# An antibody against glutaredoxin, one side chain at a time

A glutamate sits on a helix of this Bacillales glutaredoxin, within reach of both chains of a designed antibody Fv. Around it lie more acidic side chains and a leucine, while the neighboring loops offer arginines, a histidine and exposed backbone. The structures and outcomes described here all come from computer prediction rather than measurement, and real binding may differ.

Target sequence: MAEVNVILWSREGCQACRQTKAYLKEKGYAYSNIDVEGKDFLRDVLELKYGIRHVPVIEIGRDGVYEAVLDGDPNRIEALLAGYRTEGKPAGV

Starting antibody: VH: EVQLVQSGAEVKKPGESLKISCKGSGYDFTDYWLGWVRQMPGKGLEWMGIILPALSYTRYSPSFQGQVTISADKSITTAYLQWSSLKASDTAMYYCARRLDKGDSTGFGLWGQGTLVTVSS VL: DIVMTQTPLSSPVTLGQPASISCRSSQSLQYGDVNNVLSWLQQRPGQPPRLLIYEATNRFSGVPDRFSGSGAGTDFTLKISRVEAEDVGVYYCMQSFLSPYTFGGGTKVEIK

The two are predicted to dock like this:
């Protein structure tokens, strides 16, 4: 069974991005980083997908289907991950 | 000179189709998001949606989703707003507006002169 | 959707006196590496809107320095330090932090 993927859209020099990386590291959540520094087209992608241009953005999902956390809310991060843990466990595991 | 020039005023009947235009000049048309804003007579401003011509991707305000089509033709640096069947309530001034830069700022720094659309029996 | 609440609805002002316009958003217009994604627009009678202020405080090119923006988060203010006759019109705040973009209801500035 494929594990859930965590993708972080971030930029160097962004305090909220550093805080988010620290949170994910503290919790032991592996993630892939997308660096948006100097790449306006990556911010265009964020706007197309989510209607915003800021970072950090956290995408959580699998099999090409993702949900985003746009405001860095740890409660939403945990809620999304909990949903995948529940779905990913076979009955009676 | 960097400018947005809109098509002229329209007088239409309910049920007719319409396509109005906004021609951008003096800048790289494909690289800037361009939005449409409605102003009903005596009323405020309403964001209808926005397009990035390079990708032909649009986002609509929920209030206008399915009511209008926003499109662009990169070859003639022109954006369009179109209705398949006009209603009297579509009577308004319509503005196109471009973002002030390609990157960090999403404010509308450049505005067209407006296209008055009148829909009446 | 972010609701933008603008006050006052009408602001009659004596020439040369200050005017102040308030805009409040239903949620913060700043997060991460973007700050206070709020614009102030001026619409003179019979004219299209014109950008005055972007990102709450930055005066757009060609805008006189009597216009200033302030505020952060959810509370924003446009000030005209000394109103001139050419400042008559309707002023709108607009958030472009999160789609759909939304406008305040407008404030009519007029000379009394």
């Amino acid at each position: 069974m494929a594990e859930v993927n965590v993708i972080l859209w971030s930029r160097e020099g962004c305090q909220a991005c550093r805080q988010t990386k620290a949170y994910l590291k503290e919790k032991g959540y592996a993630y892939s980083n997308i660096d948006v520094e100097g790449k306006d087209f990556l911010r265009d992608v964020l706007e197309l997908k989510y209607g915003i241009r800021h970072v950090p953005v956290i995408e959580i999902g699998r099999d090409g289907v993702y949900e985003a956390v746009l405001d860095g809310d740890p409660n939403r991060i945990e809620a999304l991950l909990a949903g995948y843990r529940t779905e990913g466990k076979p009955a009676g595991v | 000179e960097v400018q947005l020039v809109q098509s002229g005023a329209e007088v239409k009947k309910p049920g007719e189709s319409l396509k109005i235009s906004c021609k951008g000049s003096g800048y790289d048309f494909t690289d800037y998001w361009l939005g449409w804003v409605r102003q009903m007579p005596g009323k405020g401003l309403e964001w209808m949606g926005i397009i990035l011509p390079a990708l032909s991707y649009t986002r609509y305000s929920p209030s206008f989703q399915g009511q209008v089509t926003i499109s662009a033709d990169k070859s003639i640096t022109t954006a369009y707003l179109q209705w398949s069947s006009l209603k009297a309530s579509d009577t308004a001034m319509y503005y196109c507006a471009r973002r002030l830069d390609k990157g960090d700022s999403t404010g509308f720094g450049l505005w067209g002169q407006g296209t008055l659309v009148t829909v009446s029996s | 959707d972010i609701v933008m609440t603008q006050t006052p609805l009408s602001s009659p002002v004596t020439l040369g006196q200050p005017a102040s316009i308030s805009c409040r958003s239903s949620q913060s217009l700043q997060y991460g590496d973007v700050n206070n994604v709020l614009s102030w627009l001026q619409q003179r009678p019979g004219q299209p809107p014109r950008l005055l202020i972007y990102e709450a405080t930055n005066r757009f090119s060609g805008v006189p320095d009597r216009f200033s923006g302030s505020g952060a988060g959810t509370d924003f203010t446009l000030k005209i330090s000394r109103v001139e006759a050419e400042d008559v019109g309707v002023y709108y705040c607009m958030q472009s932090f999160l789609s759909p973009y939304t406008f305040g209801g407008g404030t009519k500035v007029e000379i009394k």

Residues are numbered sequentially along each chain, not by an antibody scheme. Each mutant was built on the running best and compared with it, beginning with the starting antibody.

## The CDR3 loops, around target E47 and R53

Heavy-chain K102L was predicted to be harmful. The lysine, in CDR-H3, had hydrogen-bonded to target R53 through its backbone, and with leucine there the antibody could not be placed reliably on the target. Leucine has the same backbone groups, so that bond alone does not explain the result. A greasy side chain may simply suit this part of the loop poorly.

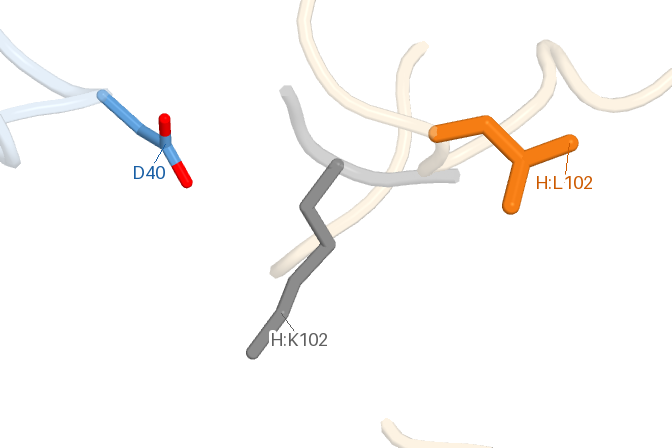
Heavy-chain K102L laid onto the earlier design's pose near target D40, with the old side chain in gray, the new one in orange and the target in blue. Each close-up shows one of several predicted models, with close polar atoms joined by dashes; the discussion ignores those that don't recur across predictions.

Light-chain Y101F was computed to be unfavorable. This CDR-L3 tyrosine had donated a hydrogen bond to target E47, the glutamate on the helix. Phenylalanine keeps the ring but lacks the hydroxyl, and the mutant gave no trustworthy model of the complex. The likely lesson is that the carboxylate needs a polar partner here.

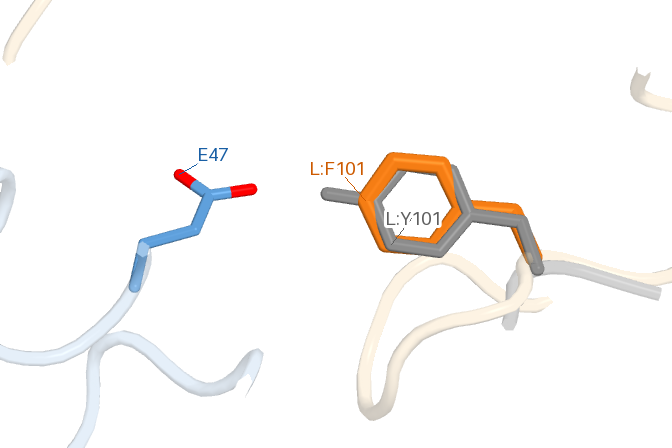
Light-chain Y101F beside target E47.

Light-chain L98Q, also in CDR-L3, was predicted to be helpful and became the running best. The leucine had rested against target I52, whereas the glutamine only grazed G51 and I52. Less packing is no obvious reason for a gain, though a polar amide may be more comfortable than leucine if the position is partly exposed to water.

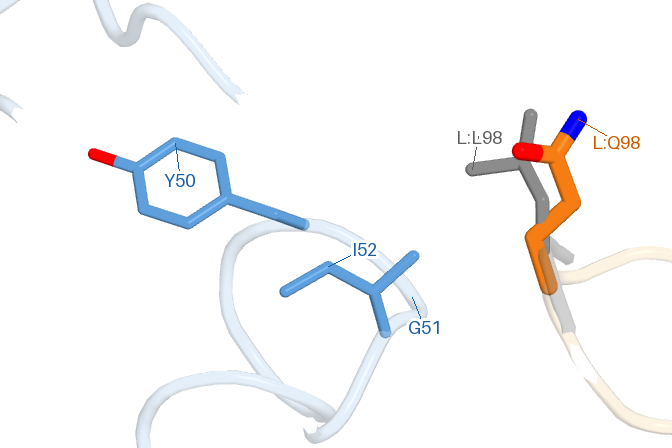
Light-chain L98Q with target Y50, G51 and I52.

## The surfaces at target L48 and H54

In CDR-H2, heavy-chain R59V was computed to be unfavorable and was dropped. The arginine had hydrogen-bonded to the backbone of target L48 and lain against G51. Valine touched L48 but could not supply the bond, and heavy-chain W33 also lost its packing on target E47. Reaching the target backbone from here seems to take a long side chain with a polar tip.

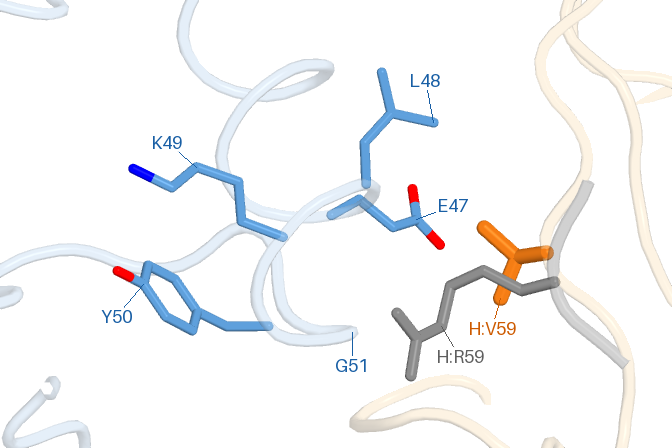
Heavy-chain R59V with the target stretch from E47 to G51.

Light-chain V34H was predicted to be harmless but brought no gain, so the valine stayed. This CDR-L1 residue had leaned on target H54, and histidine kept that contact while extending to R53. There was apparently room for a larger side chain, but touching more of the target did not in itself improve the design.

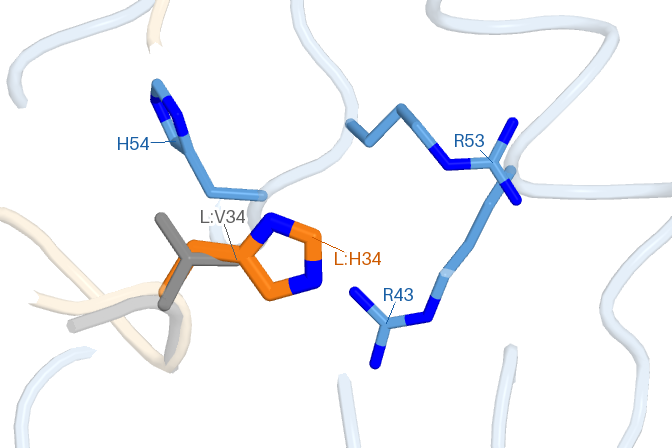
Light-chain V34H with target R43, R53 and H54.

Heavy-chain Y57E was computed to be favorable, and it joined light-chain L98Q in the running best. The CDR-H2 tyrosine had packed against target L48 and hydrogen-bonded to its backbone. Glutamate kept only the packing, while the backbone bond from heavy-chain K102 to target R53, which had lapsed in the previous running best, returned. The local contacts do not account for the gain, but they suggest that the ring and its hydrogen bond were dispensable.

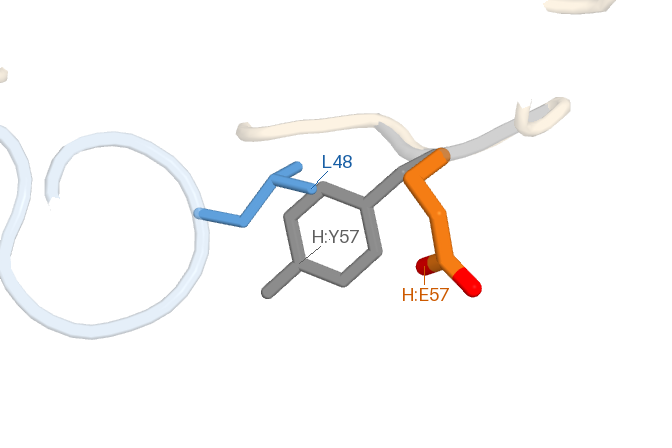
Heavy-chain Y57E beside target L48.

## CDR-H3, CDR-L1 and the target's loops

Heavy-chain K102S was predicted to be neutral, and the lysine was retained. Serine made the same backbone hydrogen bond to target R53. Neither the length nor the charge of lysine appeared necessary, and the contrast with leucine pointed toward polarity as the useful property.

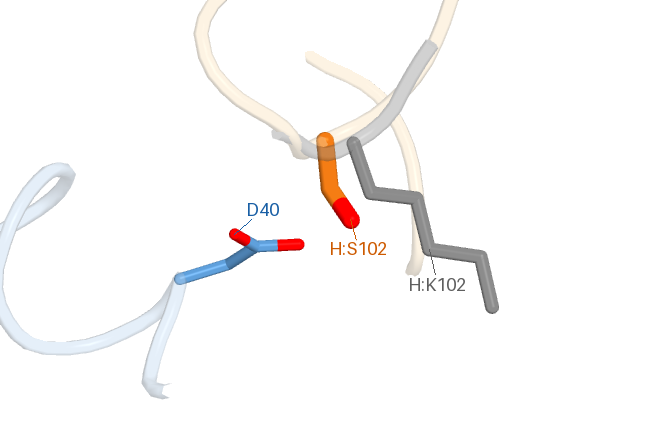
Heavy-chain K102S near target D40.

Heavy-chain K102R together with light-chain D33L/F97G was computed to be strongly unfavorable. No dependable arrangement of the complex emerged. In the running best, light-chain D33 had formed salt bridges with target R11 and R43, nestled against C14 and V55, and hydrogen-bonded to the V55 backbone. Light-chain F97 had covered target H54, and heavy-chain K102 had made its backbone bond to target R53. Leucine cannot pair with arginine and glycine has no ring to offer, so either loss could have mattered, but the mutations' separate effects were not resolved.

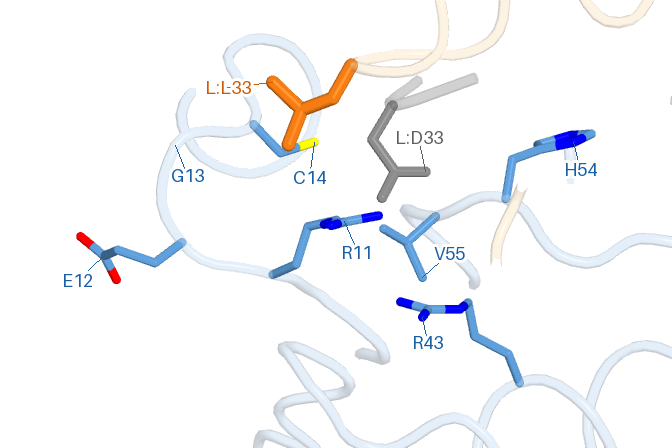
Light-chain D33L among target residues including R11, C14, R43 and V55.

The combination of heavy-chain L55Y/R99K and light-chain Y31F was predicted to be very harmful, again leaving the antibody's placement uncertain. Beforehand, heavy-chain L55 had only brushed target L48, and heavy-chain R99 had formed a salt bridge with target E47. Light-chain Y31 had lain across target H54, P56 and D71, hydrogen-bonding to the backbone of D71 and G72. Removing its hydroxyl is one plausible cause and added bulk in CDR-H2 is another, though this mutant could not single out any of its mutations.

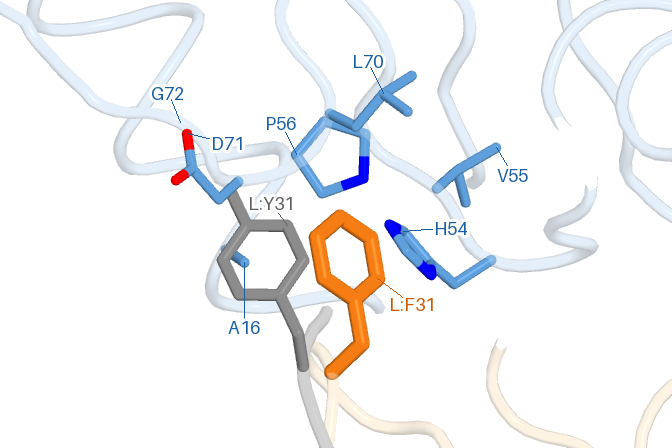
Light-chain Y31F laid onto the earlier design's pose, with target residues including H54, P56, D71 and G72.

On its own, light-chain D33G was computed to be highly unfavorable. Glycine made no lasting contact with the target, giving up the salt bridges to R11 and R43 along with the hold on C14 and V55. Nearby, light-chain Y31 lost its contacts with target P56 and D71. The aspartate probably anchors this stretch of CDR-L1 by pairing with the arginines, and the flexibility of glycine may have loosened the loop further.

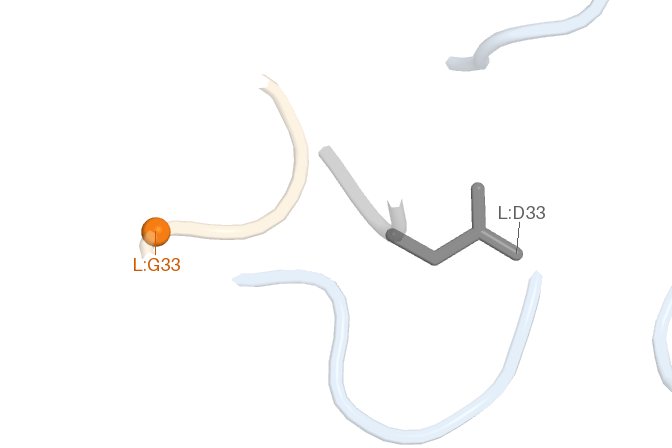
Light-chain D33G, with the old binder laid onto the new pose.

Heavy-chain R99H with light-chain Y31T/G32A was predicted to be harmful. The histidine scarcely reached target E47, where arginine had made a salt bridge. The threonine kept contact with target H54 but not with P56, D71 or G72, and the alanine, like the glycine before it, only skimmed the surface. Light-chain D33 traded its backbone-to-backbone bond with target V55 for contacts with R11 and H54, and heavy-chain K102 lost its bond to target R53. Shorter side chains falling short of their partners would fit this result, although the blame cannot be divided.

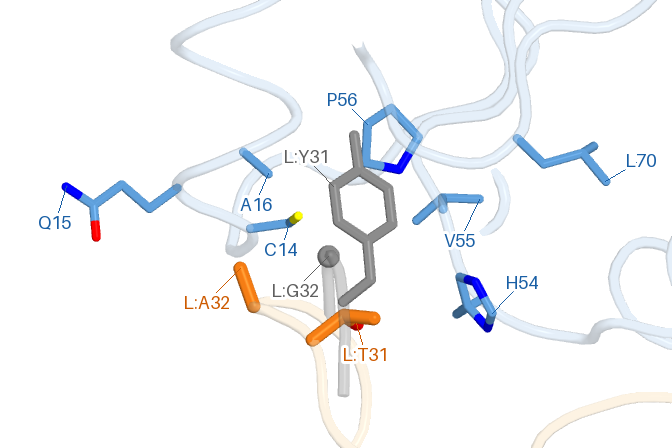
Light-chain Y31T/G32A with target residues including C14, A16, H54 and P56.

Heavy-chain K102F was computed to be unfavorable by a wide margin. Phenylalanine found no stable partner on the target, and the backbone bonds to R53 vanished both here and at heavy-chain G103. With serine tolerated and leucine also unfavorable, a reasonable inference is that hydrophobic side chains disturb the loop shape that presents this backbone to the arginine.

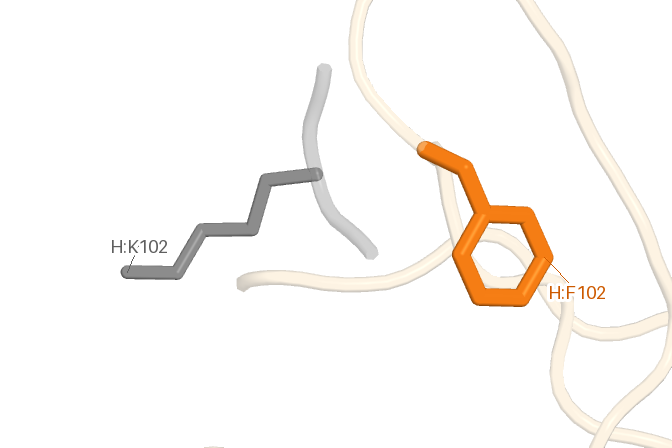
Heavy-chain K102F, with the old binder laid onto the new pose.

## Along the target helix to G51

Heavy-chain R99K/D104W with light-chain S99H was predicted to be helpful, and all three mutations entered the running best. The lysine preserved the salt bridge to target E47 and, like the arginine, sat close to the positive charge of target R53. The tryptophan packed against target R43, as the aspartate had. The histidine kept serine's packing and backbone bond with target G51, and it also pressed against E47 and hydrogen-bonded to it. Meanwhile, the packing of heavy-chain R59 moved from target G51 to L48. The new hold on E47 was a plausible source of the gain, but this mutant alone could not establish that.

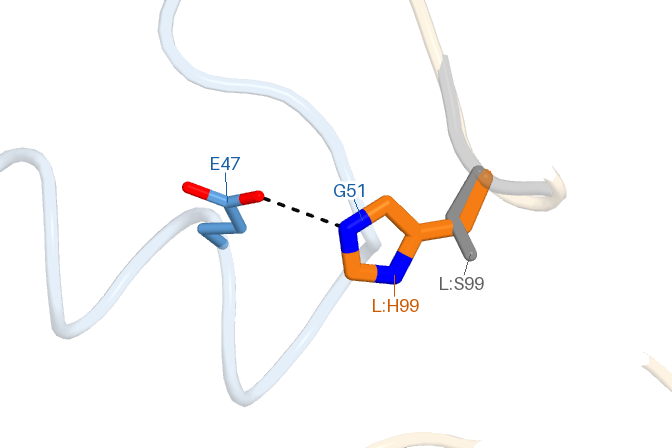
Light-chain S99H with target E47 and G51.

The reversal, light-chain H99S, was computed to be strongly unfavorable, so the histidine stayed. Serine still engaged target G51 but no longer reached E47, and the packing of heavy-chain R59 shifted from target L48 to Y50 and G51. Because only one residue changed, this comparison showed that the histidine mattered, at least alongside heavy-chain K99 and W104. Its ring probably suits the site because it can both lie against the glutamate and donate a hydrogen bond to it.

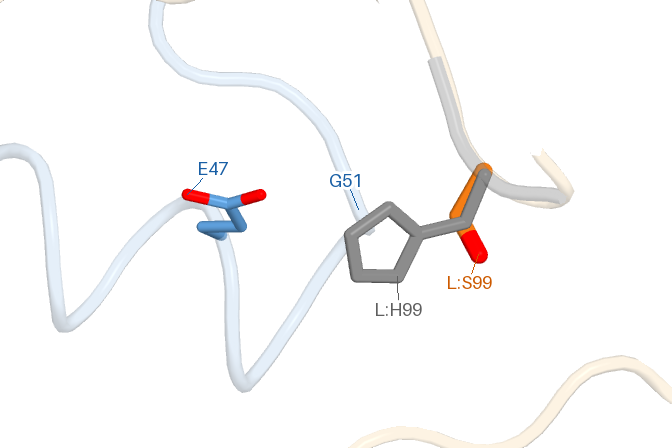
Light-chain H99S with target E47 and G51.

Heavy-chain E57A was predicted to be harmless, with no advantage to displace the running best. Alanine touched target L48 just as glutamate had. Elsewhere, heavy-chain W33 gained a hydrogen bond to target E47, and heavy-chain R59 regained contact with target G51. Since alanine served about as well, the earlier benefit at this position probably came from removing tyrosine rather than from adding a negative charge.

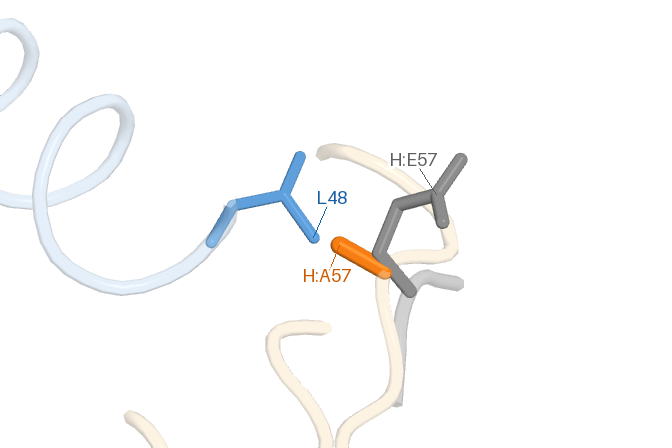
Heavy-chain E57A beside target L48.

## The whole interface

The best design overall carried heavy-chain Y57E/R99K/D104W and light-chain L98Q/S99H. It was computed to be far more favorable than the start, and its interface was modelled with confidence.

Final sequence: VH: EVQLVQSGAEVKKPGESLKISCKGSGYDFTDYWLGWVRQMPGKGLEWMGIILPALSETRYSPSFQGQVTISADKSITTAYLQWSSLKASDTAMYYCARKLDKGWSTGFGLWGQGTLVTVSS VL: DIVMTQTPLSSPVTLGQPASISCRSSQSLQYGDVNNVLSWLQQRPGQPPRLLIYEATNRFSGVPDRFSGSGAGTDFTLKISRVEAEDVGVYYCMQSFQHPYTFGGGTKVEIK

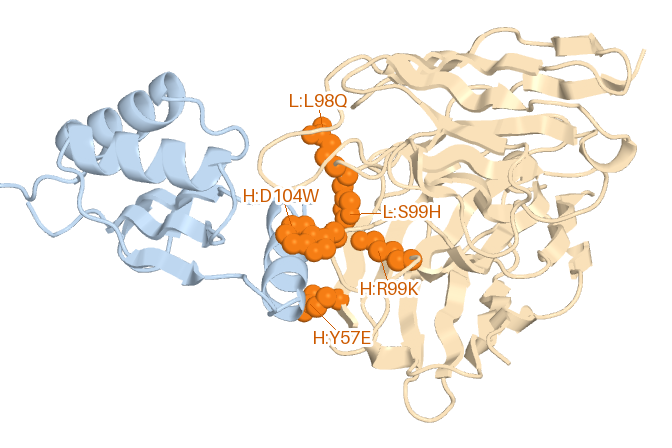
The whole final complex, with the target in pale blue, the antibody in pale orange and the side chains that differ from the start as orange spheres.

The predictions favor a binder that surrounds target E47 with polar partners: histidine at light-chain 99, a tyrosine hydroxyl at light-chain 101 and a long, positively charged side chain at heavy-chain 99. They also favor aspartate at light-chain 33, paired with target R11 and R43, and arginine at heavy-chain 59, reaching the backbone of target L48. Aromatic rings at light-chain 31 and 97 covered target H54 and look worth keeping, though they were changed only in combination with other residues.

Elsewhere the predictions allow more choice. Heavy-chain 102 works through its backbone and accepted lysine or serine, heavy-chain 57 did well with glutamate or alanine in place of tyrosine, and light-chain 98 preferred glutamine to leucine. The changes to avoid are a large hydrophobic residue at heavy-chain 102, loss of the acid at light-chain 33, and side chains that can no longer hydrogen-bond to target E47.